Side-chain substitutions in a minibinder against Duganella YfbM

The surface that this binder covers on the Duganella YfbM protein is built mostly from loops, where aromatic rings and prolines lie among acidic side chains and a few basic ones. All structures and binding effects described here were computed rather than measured, and they may be mistaken.

Target sequence: MGMRASFIAVDSEQIDRFMADPDALGDFVYGEDQAPPQHAMDVDKAWHAIHFVLNGSAEPGADDAAPVIFGGEPVGEEMDYGPVRVLQPAEVRALSATLAGIGAEDIRARFSSDRLAAADIYPGVWTEPEEDLDYVLHNYREMAQFYADAAQRGDGLLLYIA

Starting 76-residue binder: RRRRSHFSLFDLFEYFISRFEEWVAETYGPDVELDEDSEEYEEAMREFLEELLGDPGEVEWMLRELRKYREARRQQ

A model of the two together, with the target as the first chain:
């Protein structure tokens, strides 16, 4: 149970189709009888902590340096936990370049379980600094690689919480 | 609905409030409205979130965030 942030890489033709037909997007993301997406991942419950470490605030905003969790243009109806959001290929390339400049050492330097707890970062149980850092860093690195792989293919991304 | 340039925690909270209102209508009746400041509202919201999220820690997180959200809206 809970809220997990997920990413699916999609090409420009798929994006054009989903923008023209948001019901097809819903079927693609949530449909039980759809073939699994070729390139998909999730950062589990680490999404809010990743956002906070990258951008310095619990609340997403227009000034975020790396809107890799809350970015993208909403498309279609709200599903379980809000709408699916679309990042265009150019946006994915730009964000991938940003993430390439933020390595594991940078995450370690920014990370503080006390600050996550004080900012009430989801899910609100940041009491084990070493385990918390390992958890957030692992998911960040996999996400950054996912962005980089998508950028290299010229893909956009679908972002959603489920 | 207004077009948004990005998804926000505001959107998430509004979505949960909308689902809660539907749940209240189903549970207590379509004409029931609970006062946001009442203990009855808080208890009903907790029950709703327990059913939706399951994890006690996540329920408490959402209750805290919704209180902050409601308070922030009143400051306008």

The binder's opening loop and first helix lay against target Phe70 and the loop around Tyr81, while its third helix faced target Lys45 and the stretch from Asp120 to Pro123. Each variant was made from, and compared with, the best design so far, called the baseline.

The R19N variant was predicted to keep its affinity. In the first helix, Arg19 had hydrogen-bonded to the backbone of target Asp80, which the shorter asparagine scarcely reached. Binder Tyr15 also lost its bond to that backbone, so both bonds appeared dispensable. The baseline stayed as it was.

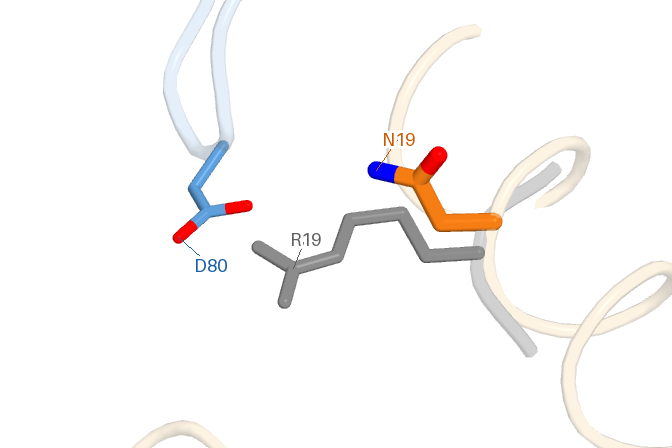
R19N beside target Asp80, with the old side chain in gray, the new one in orange and the target in blue. Dashes in these pictures mark polar contacts in a single prediction; the text follows the consensus of the predictions, so the two can differ.

Per the model, H6E, F7D and L12M together probably left recognition of the target intact. In the opening loop, Asp7 gave up the phenylalanine's packing against target Phe70, Gly82, Pro83 and Arg85, while Glu6 met target Gly61. Met12 added target Met3 to its contact with Tyr81. The binder shifted, and new contacts, including a salt bridge from its Arg2 to target Glu73, may have compensated. These substitutions were not kept.

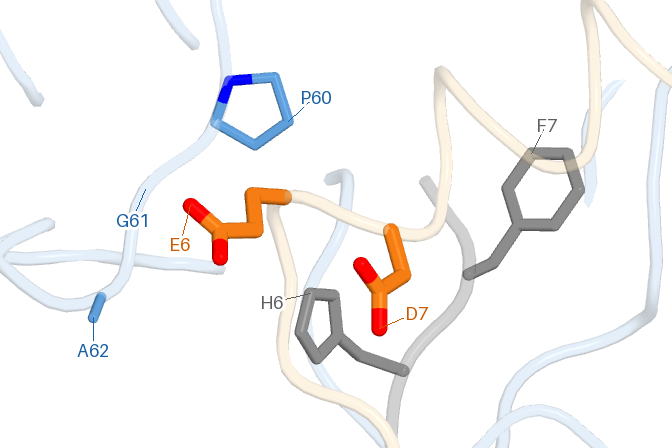
F7D and H6E near target Pro60, Gly61 and Ala62, with the old binder laid onto the new pose.

The Y15E variant was expected to bind about as tightly as the baseline. Tyr15 had rested against target Glu78, Asp80 and Tyr81 and hydrogen-bonded to that loop's backbone. Glutamate retained only the contact with Glu78, a like charge, but a new salt bridge from binder Arg19 to target Asp80 may have offset the cost. Tyrosine was retained.

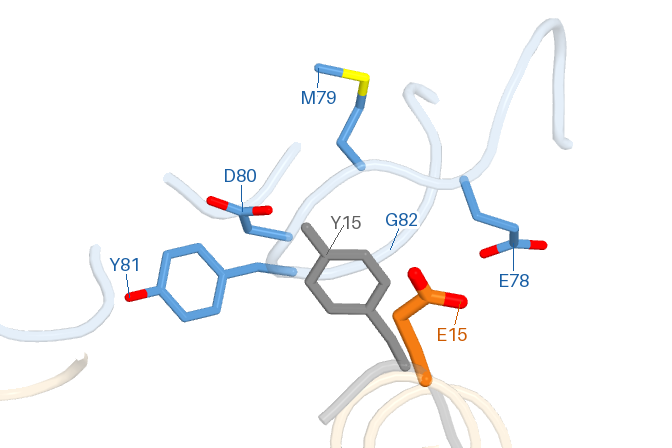
Y15E beside the target loop from Glu78 to Gly82.

Per the model, W61V probably lowered affinity greatly. Trp61, in the third helix, had covered target Tyr122 and Pro123 and hydrogen-bonded to the backbone of Asp120. The variant could not be placed reliably, plausibly because valine offers neither a broad ring nor a side-chain hydrogen-bond donor.

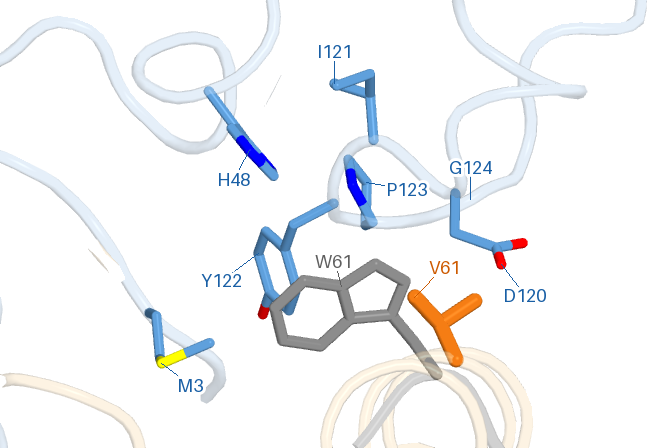
W61V with target Met3, His48 and Asp120 to Gly124.

Once L9E was in the sequence, predicted affinity was lower. Leu9, in the first helix, had nestled against target Glu59, Pro60 and Phe70. No dependable pose emerged, but a carboxylate would presumably be ill suited to a nonpolar patch bordered by another acid.

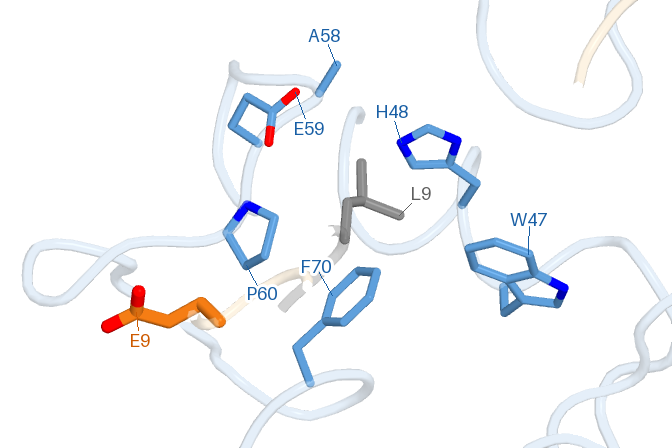
L9E laid onto the earlier pose, near target Trp47, His48, Glu59, Pro60 and Phe70.

As a result of E58W, W61A and M62W, much of the computed affinity was lost. Glu58 had made a salt bridge to target Lys45 and a hydrogen bond to Tyr122, and Met62 had touched target Met3. With the Trp61 ring removed as well and the pose uncertain, no single substitution could be blamed.

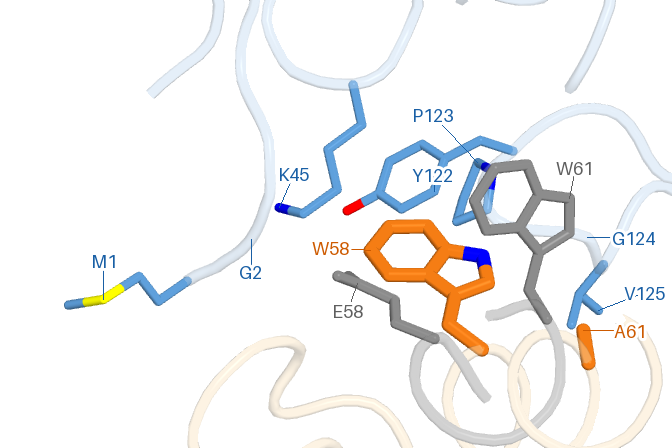
E58W and W61A near target Lys45, Tyr122 and Pro123.

The variant carrying F7D, S8R and R64H was predicted to lose affinity. It lacked both the Phe7 ring and the arginine that had paired with target Asp120, whereas Ser8 had only grazed target Pro60. The earlier tolerance of F7D cast some suspicion on the other two substitutions, but no reliable pose was available to settle the matter.

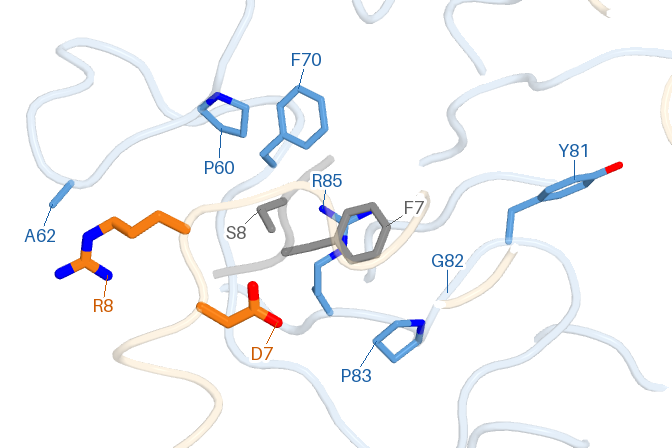
F7D and S8R laid onto the earlier pose, near target Pro60, Phe70, Pro83 and Arg85.

Per the model, E58M probably impaired recognition severely. Methionine is similar to glutamate in length but cannot reproduce its bonds to target Lys45 and Tyr122, and the binder found no convincing placement. This single substitution suggested that the carboxylate itself mattered.

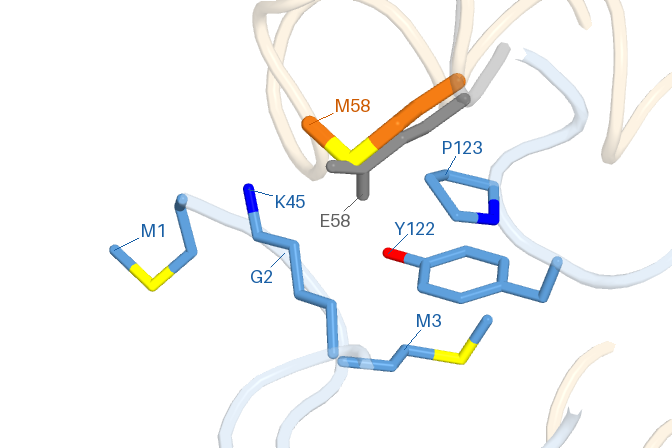
E58M near target Met3, Lys45, Tyr122 and Pro123.

With R1F, Y15R and E58K, the binder was expected to hold the target far more weakly. Arg1 had made no lasting contact, and Tyr15 had already proved replaceable once. A positive charge facing target Lys45 was therefore the likeliest cause, although it was not tested alone and the pose was unresolved.

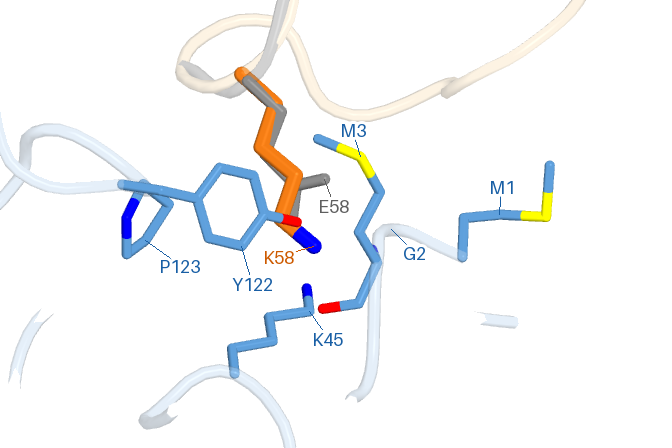
E58K laid onto the earlier pose, near target Lys45, Tyr122 and Pro123.

Per the model, F7L, L52V and E58N probably lowered affinity. Leucine replaced the ring beside target Phe70, and valine shortened a second-helix residue that had only brushed target Met1 and Tyr81. The pose was again uncertain, but neutral asparagine cannot form a salt bridge to target Lys45, which may have contributed.

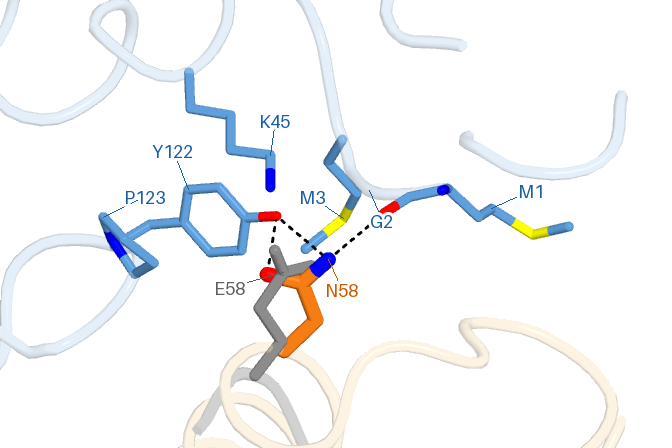
E58N near target Lys45, Tyr122 and Pro123.

Once E65Q was in the sequence, predicted affinity was higher. Glu65, in the third helix, had sat close to two target acids, Glu59 and Asp120. Glutamine, similar in size but uncharged, hydrogen-bonded to Asp120, apparently turning a repulsion into an attraction. This variant replaced the starting design as the baseline.

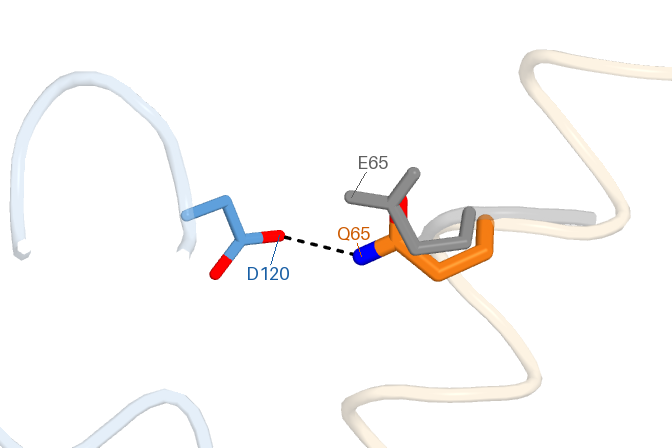
E65Q beside target Asp120.

As a result of F16P, modelled affinity was gained. Phe16 had touched target Met3 and Tyr81, and proline kept only Tyr81. However, binder Leu12 now reached target Met3 and Trp47, and Tyr15 met target Met79, while Phe7 lost target Pro83 and Trp61 lost target Met3. Proline usually strains a helix, so the benefit may have come from a smaller residue letting the first helix settle differently. F16P joined the baseline.

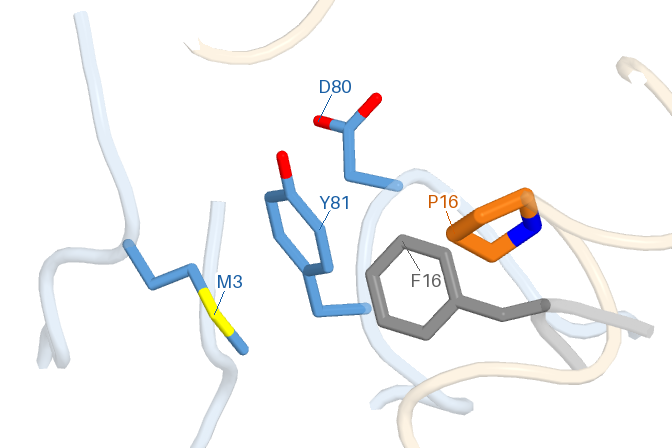
F16P near target Met3, Asp80 and Tyr81.

The F7M variant kept its predicted affinity. Methionine preserved the contacts with target Phe70 and Arg85 but not Pro60, suggesting that a flexible nonpolar chain could stand in for the ring. The baseline retained phenylalanine.

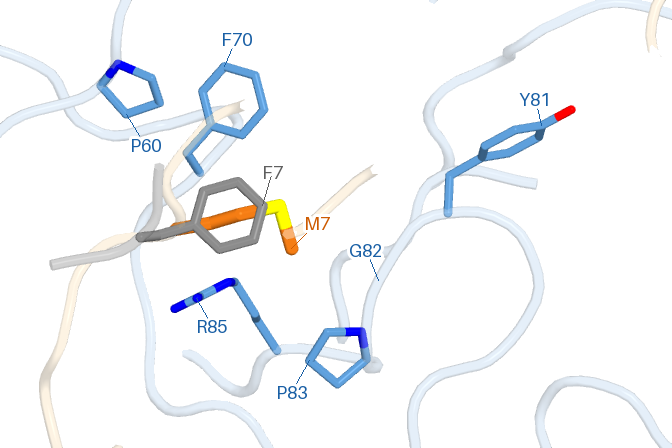
F7M near target Pro60, Phe70 and Arg85.

Per the model, P16V, R19N and R67K together probably enhanced recognition. Val16 stayed against target Tyr81, and Asn19 hydrogen-bonded to the backbone of target Met79 and Asp80, where the baseline's arginine had no stable contact. Binder Tyr15 moved from those two residues onto target Tyr81, Gly82 and Pro83, and Leu12 left target Trp47. Position 67 had no steady partner before or after. Since R19N alone had been neutral, its new bonds may have depended on the changed surroundings, but credit could not be divided. All three substitutions entered the baseline.

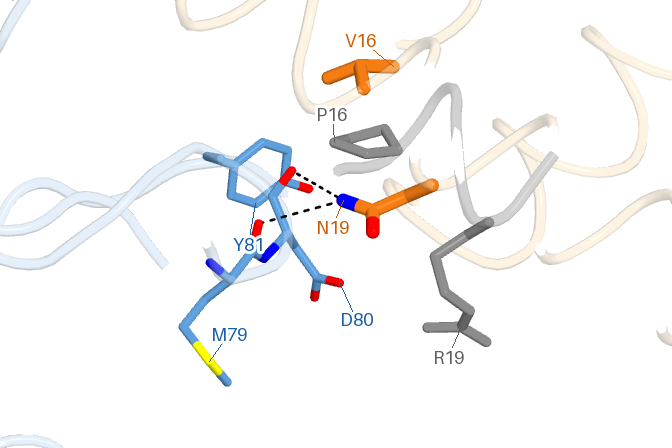
P16V and R19N beside target Met79, Asp80 and Tyr81.

The L9K variant was expected to bind far more weakly than this baseline. Leu9 had by now been in contact with target Trp47 and His48 as well as Glu59, Pro60 and Phe70. Lysine, like glutamate before it, gave no trustworthy pose, suggesting that the site needed nonpolar packing and disfavored either charge.

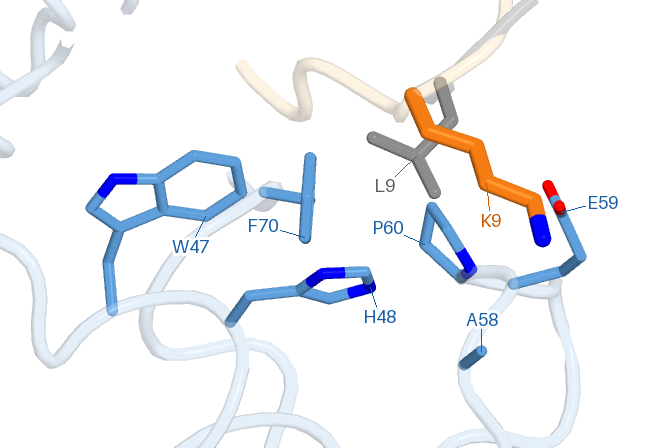
L9K laid onto the earlier pose, near target Trp47, His48, Glu59 and Phe70.

Per the model, F7S, F10I and E58V probably reduced affinity sharply. Serine removed the ring beside target Phe70, and valine removed the charge paired with target Lys45, while Phe10 had hardly met the target. Either loss could have contributed, and the variant could not be positioned with confidence.

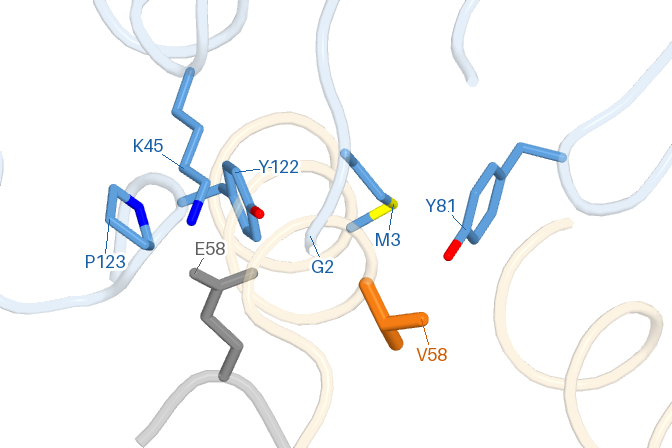
E58V laid onto the earlier pose, near target Lys45, Tyr122 and Pro123.

Once W61M was in the sequence, computed affinity was much lower. Methionine still lay against target Tyr122 and Pro123 and reached Gly124, but it lost target Met3 and Asp120, including the backbone hydrogen bond. Despite some new packing elsewhere, binder Leu52 lost target Asp80, and Leu53 lost target Tyr81 and its backbone bond to Gly2. As with valine, nonpolar character alone seemed unable to replace the indole.

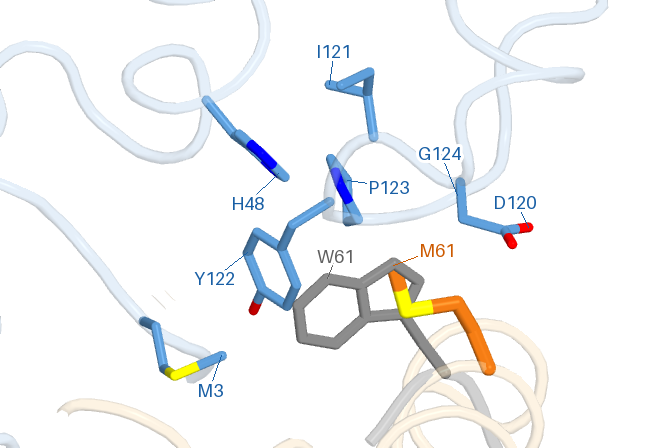
W61M with target Met3, His48 and Asp120 to Gly124.

The best design overall carried F16V, R19N, E65Q and R67K. It was predicted to bind far better than the start, and its interface was modelled with confidence.

Final sequence: RRRRSHFSLFDLFEYVISNFEEWVAETYGPDVELDEDSEEYEEAMREFLEELLGDPGEVEWMLRQLKKYREARRQQ

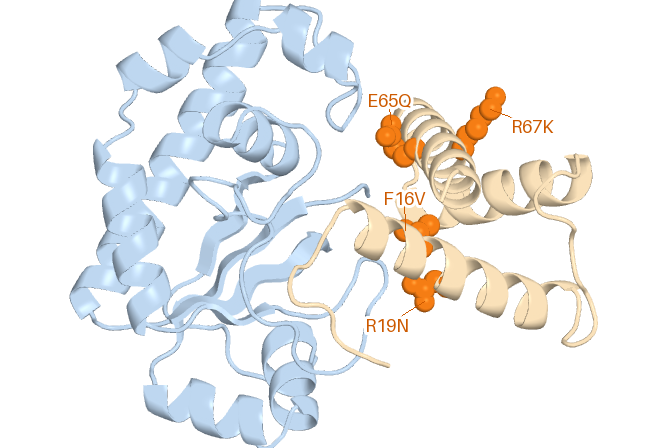
The final complex, with the target in pale blue, the binder in pale orange and the side chains that differ from the start as orange spheres.

For this target, the predictions favored three binder anchors: a nonpolar Leu9 against target Trp47, Pro60 and Phe70, an acidic Glu58 bonded to target Lys45 and Tyr122, and Trp61 spread over target Tyr122 and Pro123 while bonding to the Asp120 backbone. Around target Asp120, they favored a neutral amide at binder position 65, alongside the salt bridges from Arg64 and Lys68. Near target Tyr81, they favored a residue smaller than phenylalanine at position 16, with valine accompanied by Asn19 in the best combination. Binder positions 7 and 15 were more forgiving. The features to avoid were a charge at position 9, loss of the carboxylate at 58, a smaller side chain at 61 and an acid at 65.